Designing an antibody Fv against a ROS/MUCR transcriptional regulator

The target is a ROS/MUCR transcriptional regulator protein from Paracoccaceae: MTKQDLIEAIEQFSRRSGIAPATVTGRAVANSRLYQRMKAGGSCTMDVAARVMAFIAANSPPATSANNTEHPHENAS

The starting Fv, numbered sequentially along each chain, is: VH: EVQLVQSGAEVKKPGESLKISCKGSGYSLTNSFIGWVRQMPGKGLEWMGIIIPSESVTRYSPSFQGQVTISADKSISTAYLQWSSLKASDTAMYYCARLGFTGTSLSFDIWGQGTMVTVSS VL: DIQMTQSPSTLSASVGDRVTITCRASQSISSELAWYQQRPGKAPKLLIYKASNLQSGVPSRFSGSGSGTEFTLTISSLQPDDFATYYCQHSFFLGLLFTFGQGTKVEIK

Folding the sequences together gives this model.
């Protein structure tokens, strides 16, 4: 998993959930500045990345069979 | 080095309960996602559900919601699959597998050896 | 629910043949697709992730392609160890949805 993969996962989750990226990393790893630091060229450890991804997965809405404004694979939204 | 070791084969009768296990070795379940997959005799693979032990969260495939219970005990690096009342149609091979991050995806990158469950009258 | 349909269900081939297996999703899944190999009596093994990326330790004769609704797994020159059943899987992380295709058995001609 690359830094860009993690940034994209945070951004996609933020769009779907309405939770700001700083709040995501703040809740996941007690580091609300992590997202902005990575956008600015910083990095994180594999363990930190795994913890952020676990938080995202645990807090993602389940895929639904009902048609709504969200689609499971819409990367642009 | 990293392995998932499942509990042994089971022969049961309809109506009995069962809990099978999947123990991780060479790593901790703390940062792992564990999925369960069913394969009925001569049939394909069916995803049953996933547990995220660090978050104490389970998610089930719609086909298995309410049919089984997935749980974990992080202190012994073990995930479980459990039935309260087995049916003959539960006869199958059951795999646990680790979901590893492959880019922004998850893929089953490490698999247990399987647990054969036979339910017959 | 997204359905994954593989074709063919069974194919017969000889060592050295080029083999192509197709997987279709009932809705667009972008590139969120993995391929697995299962030899008789063995647990499945990951081959390809994210439609086209080769898993570490998998021989380069395996390749994957496609996006959206149609995906292929290709074995450029079939080897004796490649007689197995192959499964595609939709692997959607943000929805925690992991649907397998029904499988394609590759057997000796």
């Amino acid at each position: 998993m690359t830094k860009q993969d993690l940034i994209e996962a945070i951004e996609q989750f933020s769009r779907r959930s309405g939770i700001a990226p700083a709040t995501v990393t703040g809740r996941a790893v007690a580091n609300s500045r992590l997202y902005q630091r990575m956008k600015a060229g910083g990095s994180c450890t594999m363990d930190v990345a795994a913890r952020v991804m676990a938080f995202i997965a645990a807090n993602s809405p389940p895929a639904t069979s009902a048609n709504n404004t969200e689609h499971p694979h819409e990367n642009a939204s | 080095e990293v392995q998932l070791v499942q509990s042994g084969a089971e022969v049961k009768k309809p109506g009995e309960s069962l809990k099978i296990s999947c123990k991780g070795s060479g790593y901790s379940l703390t940062n792992s996602f564990i999925g369960w997959v069913r394969q009925m005799p001569g049939k394909g693979l069916e995803w049953m559900g996933i547990i995220i032990p660090s978050e104490s969260v389970t998610r089930y495939s719609p086909s298995f919601q309410g049919q089984v219970t997935i749980s974990a005990d992080k202190s012994i690096s073990t995930a479980y699959l459990q039935w309260s009342s087995l049916k003959a149609s539960d006869t199958a091979m059951y795999y646990c597998a680790r979901l590893g991050f492959t880019g922004t995806s998850l893929s089953f990158d490490i698999w247990g050896q399987g647990t054969m469950v036979t339910v017959s009258s | 629910d997204i359905q994954m349909t593989q074709s063919p269900s069974t194919l017969s081939a000889s060592v050295g043949d080029r083999v192509t297996i197709t997987c279709r999703a009932s809705q667009s899944i972008s590139s969120e697709l993995a391929w697995y190999q299962q030899r008789p009596g063995k647990a499945p093994k990951l081959l390809i992730y994210k439609a086209s990326n080769l898993q570490s330790g998998v021989p380069s004769r395996f390749s994957g392609s496609g996006s959206g609704t149609e995906f292929t797994l290709t074995i450029s020159s079939l080897q004796p160890d490649d007689f197995a059943t192959y499964y595609c899987q939709h692997s959607f992380f943000l929805g925690l949805l992991f649907t397998f295709g029904q499988g394609t058995k590759v057997e000796i001609k």

All structures and outcomes here are computed, and none has been tested experimentally.

What does VH I52T with VL I29Y/E32L/K50R do to the starting design, our first template? The variant underperforms in silico and has no reliable pose. In the template, VH Ile52 rests on the target's helical Ala54, Ala57 and Ala58, while the edited VL positions contribute little. Threonine may cover those methyl groups less well, though any of the edits could be responsible.

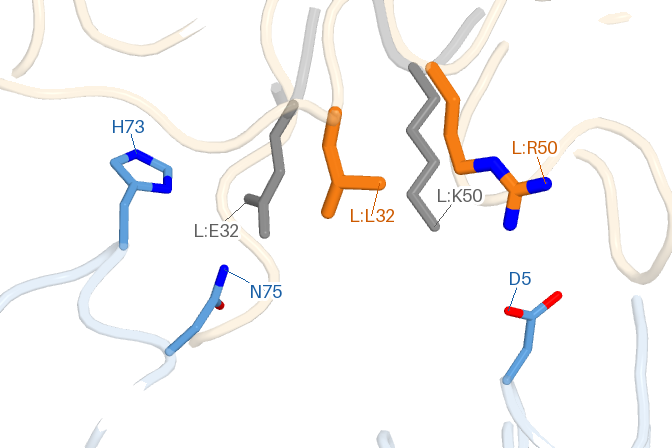
VL K50R/E32L overlaid on the template's pose near target Asp5, His73 and Asn75, with old side chains gray, new ones orange and target residues blue. The close-ups each come from a single predicted structure, whose polar contacts are dashed; the description keeps to bonds found in a majority of the models.

How about VH F33W with VL I29V/F92L/L94K? Predicted affinity falls sharply, and the binder's placement is again uncertain. The template's VH Phe33 covers target Met53, Ala54 and Ala57, and VL Leu94 in CDR-L3 lies against target Gln12, Phe13 and Arg16. Lysine would bring a positive charge toward that arginine, one plausible cost.

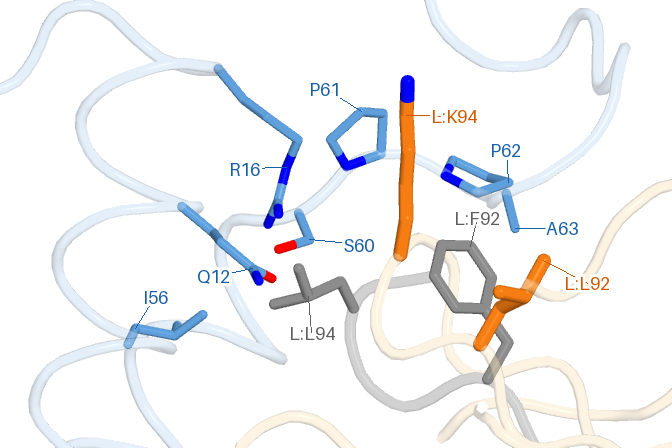
VL L94K/F92L near target Gln12, Arg16, Ile56 and Ser60.

What comes of VH N31Y/S54V/T104V with VL S91T? This variant outperforms the template in silico and replaces it. In CDR-H1, VH Asn31 only grazed the target, whereas tyrosine lies across target Met46, Asp47 and Ala50. In CDR-H2, VH Val54 reaches target Ala50 and Arg51, which serine did not. This added nonpolar coverage probably outweighs the losses, including VH position 104's packing on target Asp5. VL position 91 makes no lasting contact either way.

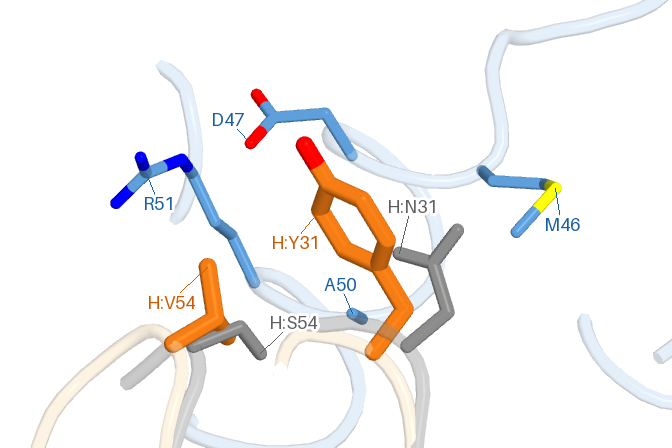
VH N31Y/S54V beside target Met46, Asp47, Ala50 and Arg51, with the old binder overlaid on the new pose.

And VH V104F with VL F92M/F93I/G95D? Predicted affinity falls, with no dependable pose to inspect. Of the residues replaced, VL Phe93 has the most substantial role, covering target Met53, Ile56 and Ala57. Isoleucine may fill that hydrophobic patch less fully than a ring.

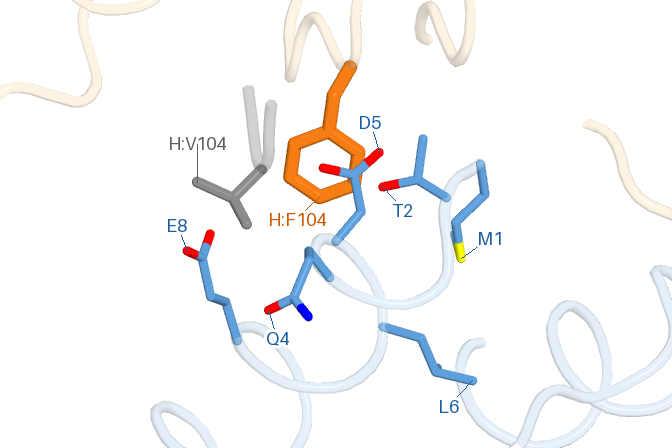
VH V104F overlaid on the template's pose near target Gln4, Asp5 and Glu8.

What happens with the larger side chains of VH Y31W/V104I? The variant underperforms in silico. VH Trp31 meets target Arg51 instead of Met46, Asp47 and Ala50, the binder shifts, and VH Phe33 leaves target Met53. VH Ile104 only brushes target Glu8, as valine did, so the bulkier ring is the likelier cause.

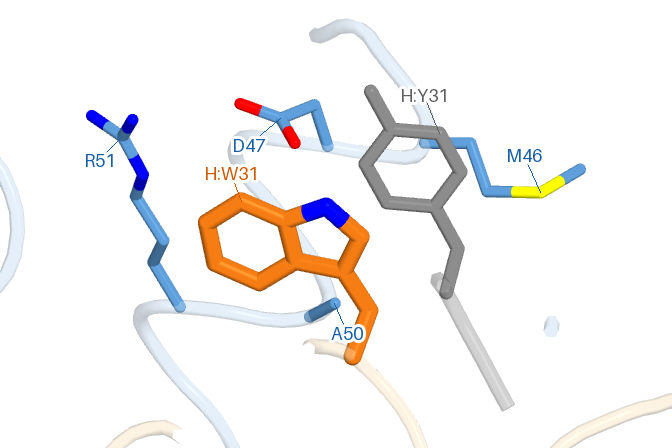
VH Y31W among target Met46, Asp47, Ala50 and Arg51.

How does VL E32Y/L96I fare? Predicted affinity rises substantially, making this the template. In CDR-L1, VL Glu32 had no stable contact, but tyrosine hydrogen-bonds to target Gln12. VL Ile96 settles against target Ser60, which leucine only skimmed, and VL Leu94 regains packing on target Arg16. Both edits add contact, so the credit cannot be divided.

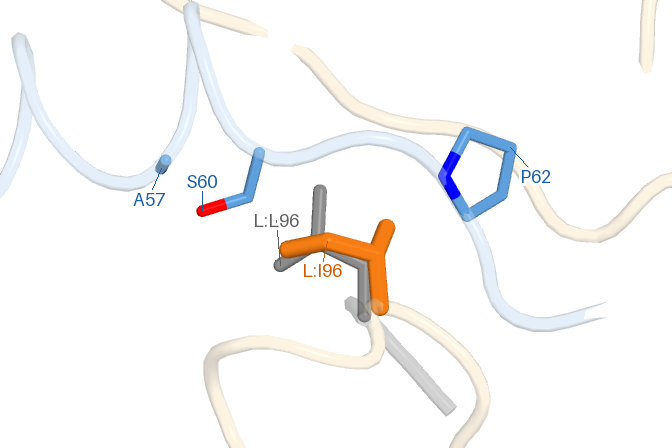
VL L96I near target Ala57, Ser60 and Pro62.

What follows from VH Y31E/F101Y with VL S28R/S30T? The variant underperforms badly in silico. VH Glu31 still meets target Met46 and Asp47 but loses Ala50, and an acid is probably a poor neighbour for that aspartate. In CDR-H3, VH Tyr101 keeps phenylalanine's contacts with target Met1 and Met53. The edited VL residues reach toward target Glu74 without rescuing the variant.

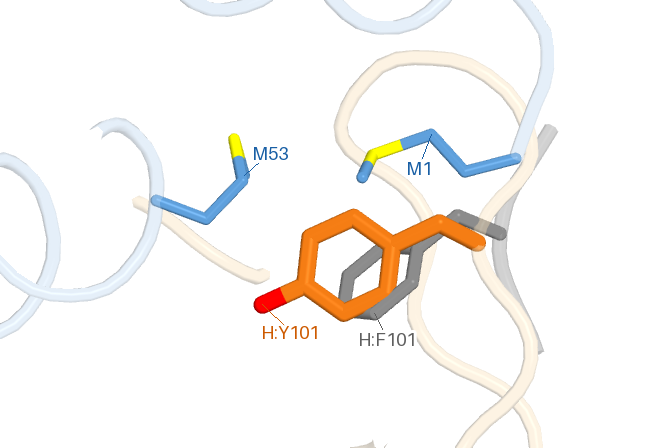
VH F101Y beside target Met1 and Met53.

Where does VH Y31D/T102Y with VL L94F/L97V lead? Predicted affinity falls steeply. VH Asp31 puts its negative charge near target Asp47 and retains packing only on Met46. VL Phe94 spreads farther than leucine, adding target Ala9 and Ile56, yet VL Tyr32 loses its hydrogen bond and VL Ile96 leaves target Ser60. Charge repulsion and crowding may both contribute; the other edits leave their own contacts unchanged.

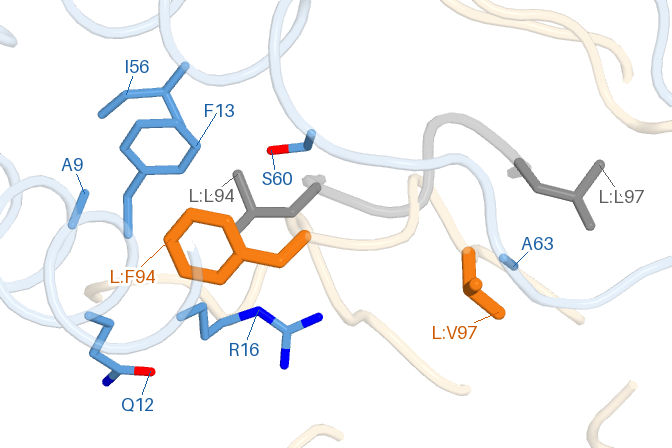
VL L94F/L97V near target Ala9, Gln12, Phe13, Arg16, Ile56 and Ala63.

What about VH V54I/E55K/R59M with VL Y32T? In silico, it underperforms by a wide margin. VH Ile54 packs as valine did, but VH Lys55 turns a salt bridge with target Arg51 into a meeting of like charges. VH Met59 cannot make arginine's hydrogen bonds to the backbone of target Ala57 and Ser60, and VL Thr32 loses the bond to target Gln12. A new salt bridge from VL Lys50 to target Glu8 apparently cannot compensate.

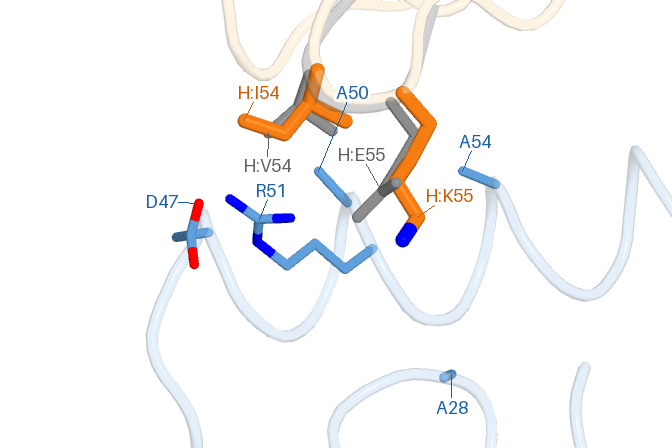
VH V54I/E55K beside target Ala50, Arg51 and Ala54.

How does the model respond to VH R59S/F101I with VL L94R/G95N? Predicted affinity falls markedly. VH Ser59 loses the backbone bonds, VL Arg94 faces the like-charged target Arg16, and VL Asn95 gives up glycine's main-chain hydrogen bond to target Ala63. The binder shifts, with VH Ile101 moving off target Met53 while staying on Met1. Any of these changes could hurt.

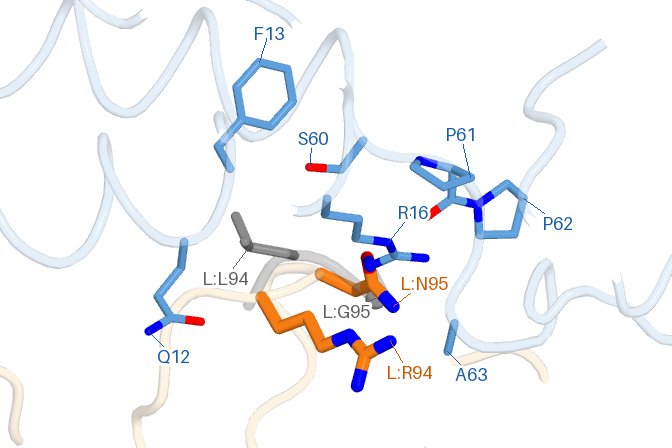
VL L94R/G95N near target Gln12, Phe13, Arg16, Ser60 and Ala63.

What do the serines of VH V54S/T102S bring? The variant strongly underperforms in silico. VH Ser54 only grazes target Ala50, where valine packed on both Ala50 and Arg51, and neighbouring VH Glu55 loses its salt bridge. VH position 102 stays marginal, which suggests that valine is the important loss, perhaps because it also steadies its neighbours.

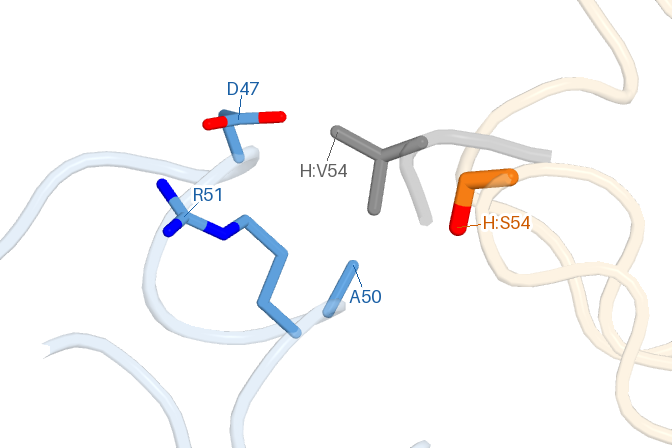
VH V54S near target Asp47, Ala50 and Arg51.

And if T102S comes as part of VH S32Q/T102S/D109E with VL L97E? Predicted affinity rises, and this becomes the template. The edited residues' contacts do not explain why: VH positions 32 and 109 stay off the target, VH Ser102 only brushes target Asp5, and VL Glu97 rests on target Ala63 as leucine did. The benefit may be indirect, since VH Phe33, Phe101 and Val104 gain packing on target Ala57, Asp5 and Glu8, respectively.

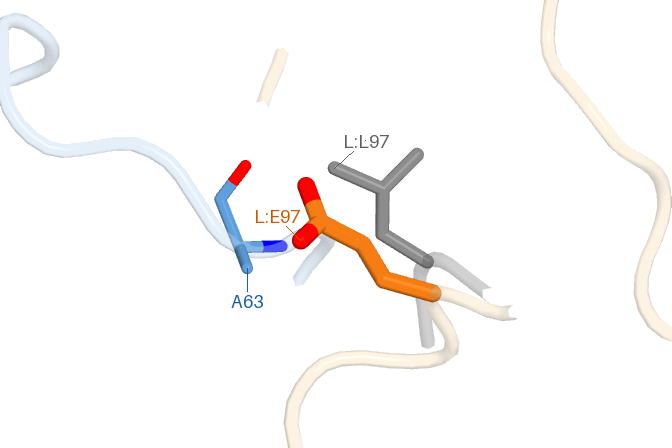
VL L97E beside target Ala63.

What is the effect of VH R59L/G103P? The variant underperforms heavily in silico. VH Leu59 touches target Ala57 but cannot hydrogen-bond through its side chain. VH Pro103 packs on target Asp5, losing glycine's backbone bond to it, as expected of a residue without an amide hydrogen. The pose shifts, suggesting that these bonds help position the binder.

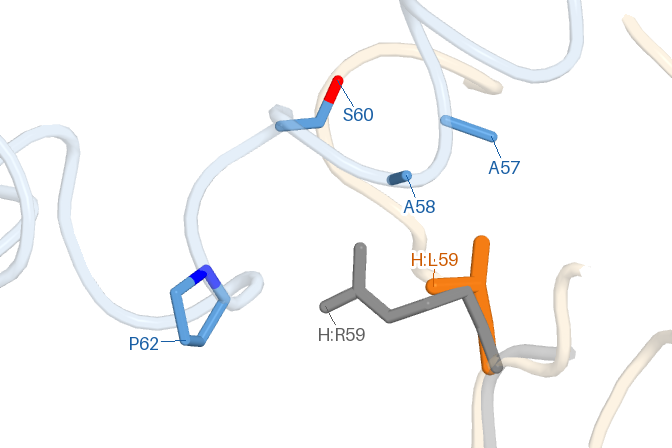
VH R59L near target Ala57, Ala58 and Ser60.

How does VH S102T with VL F93P compare? There is a large fall in predicted affinity. VL Pro93 abandons target Met53, Ile56 and Ala57 for Ala9, and the displaced binder loses VH Gly103's bond to target Asp5. Earlier templates tolerated VH Thr102, so replacing the ring with proline is the likelier problem.

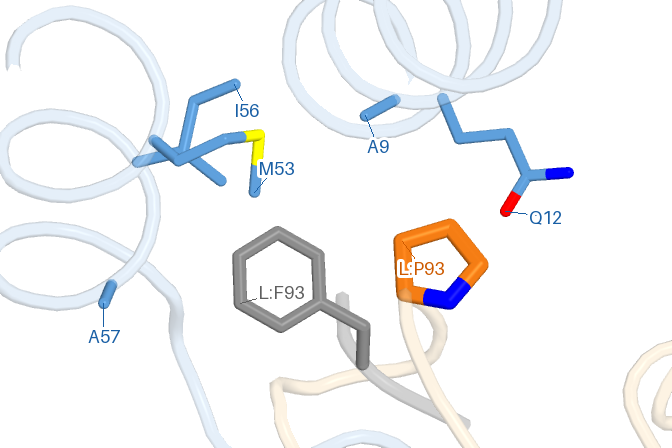
VL F93P near target Ala9, Met53, Ile56 and Ala57.

What do the charges of VH Y31K with VL F93E do? This variant underperforms severely in silico. VH Lys31 forms a salt bridge with target Asp47, and VL Glu93 hydrogen-bonds to the backbone of target Ala57. However, the rings' packing on target Met46, Ala50, Met53 and Ile56 disappears, and the shifted pose breaks VH Glu55's salt bridge. The new polar bonds seem a poor exchange for that coverage.

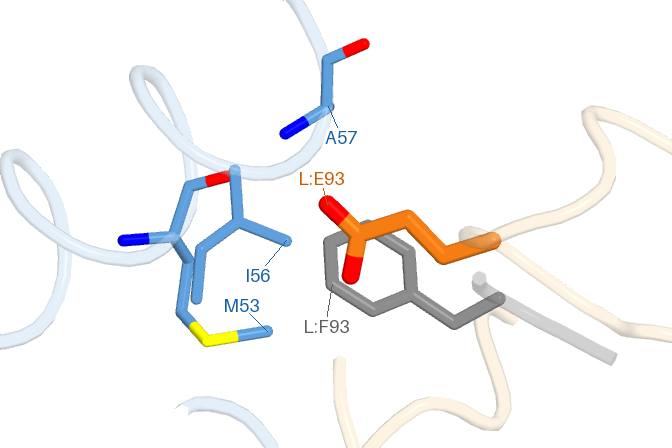
VL F93E beside target Met53, Ile56 and Ala57.

What happens under VH F33W with VL L94N? Predicted affinity falls a long way. VH Trp33 retains phenylalanine's contacts with target Met53 and Ala57. VL Asn94 makes backbone hydrogen bonds with target Arg16 and Ser60 but loses leucine's packing on Gln12, Phe13 and Arg16. That loss is the more visible explanation, although tryptophan may also carry a cost.

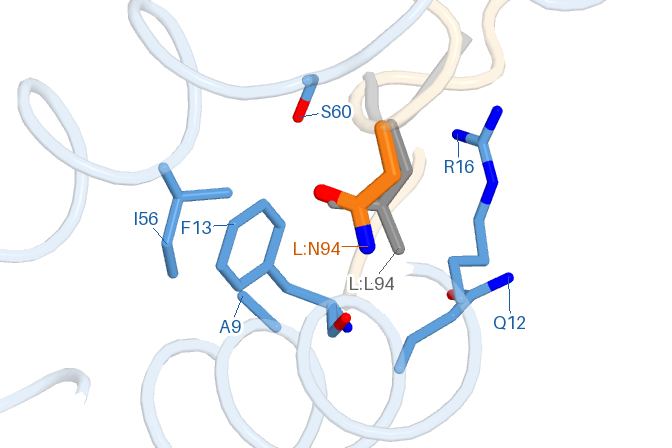
VL L94N near target Gln12, Phe13, Arg16 and Ser60.

And VH F101I with VL L94T? The variant underperforms in silico. VH Ile101 keeps phenylalanine's partners, target Met1, Asp5 and Met53. VL Thr94 stays on target Phe13 but swaps packing on Gln12 and Arg16 for hydrogen bonds. Packing also loosens around target Ala57 and Glu8, so the smaller side chains may support the interface less well.

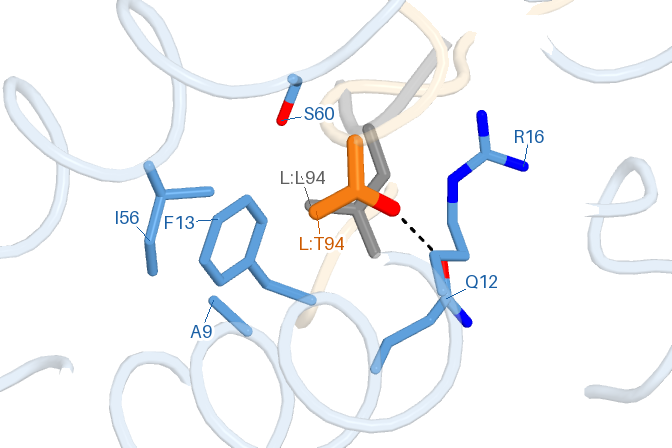
VL L94T near target Gln12, Phe13 and Arg16.

What results from VL Y32W/G95Y? Predicted affinity falls considerably. VL Trp32 lacks tyrosine's hydroxyl and only grazes target Gln12. VL Tyr95 packs on target Ala63 but loses the main-chain bond, perhaps because that geometry needs glycine's flexibility. Neighbouring VL Leu94 and Ile96 lose packing too, and the template stands.

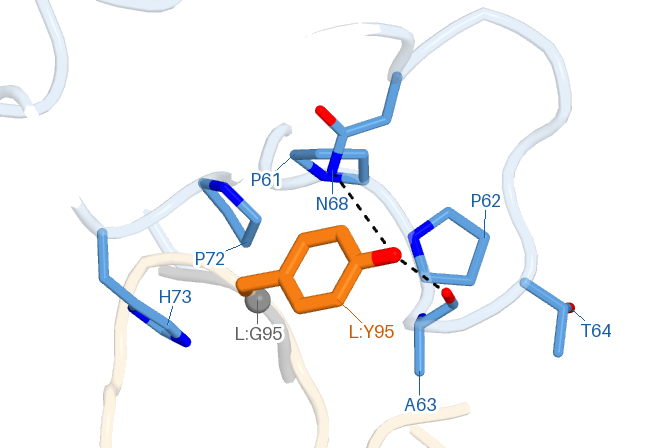
VL G95Y near target Pro61, Pro62, Ala63 and Thr64.

The best design carries VH N31Y/S32Q/S54V/T102S/T104V/D109E and VL E32Y/S91T/L96I/L97E. It far outperforms the start in silico, with a confidently modelled interface: VH: EVQLVQSGAEVKKPGESLKISCKGSGYSLTYQFIGWVRQMPGKGLEWMGIIIPVESVTRYSPSFQGQVTISADKSISTAYLQWSSLKASDTAMYYCARLGFSGVSLSFEIWGQGTMVTVSS VL: DIQMTQSPSTLSASVGDRVTITCRASQSISSYLAWYQQRPGKAPKLLIYKASNLQSGVPSRFSGSGSGTEFTLTISSLQPDDFATYYCQHTFFLGIEFTFGQGTKVEIK

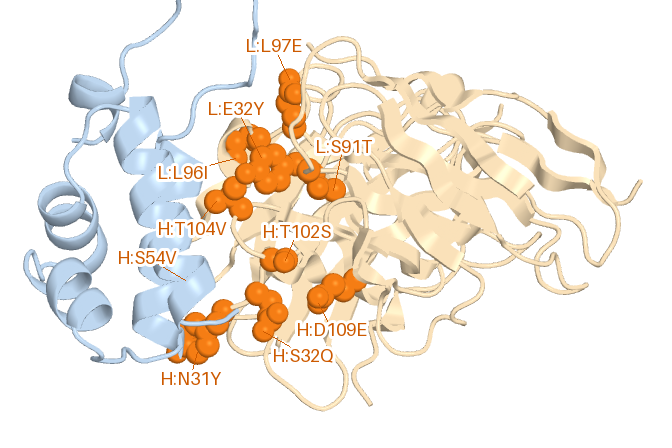
The final complex, with the target pale blue, the binder pale orange and side chains that differ from the start as orange spheres.

What does this target want from a binder? The predictions favor nonpolar coverage of its alanine-rich helix from Met46 to Ala58, supplied by the rings of VH Tyr31, VH Phe33, VH Phe101 and VL Phe93 and the aliphatic VH Ile52, Val54 and Val57. On the target's first helix, they favor VL Leu94 against Gln12, Phe13 and Arg16, with VH Val104 nearby. VL Ile96 covers target Ala57 and Ser60.

Around that packing, they favor specific polar partners: acidic VH Glu55 for target Arg51, VH Arg59 for the backbone of target Ala57 and Ser60, and VL Tyr32 for target Gln12. Glycines at VH 103 and VL 95 preserve backbone bonds to target Asp5 and Ala63.

The predictions disfavor acids near target Asp47, positive charges near target Arg16 or Arg51, enlarging established rings to tryptophan, and trading hydrophobic packing for a new polar bond. Because every variant combines edits, these preferences are inferences, best supported where different replacements agree, as at VH 31, VH 59 and VL 93 to 95.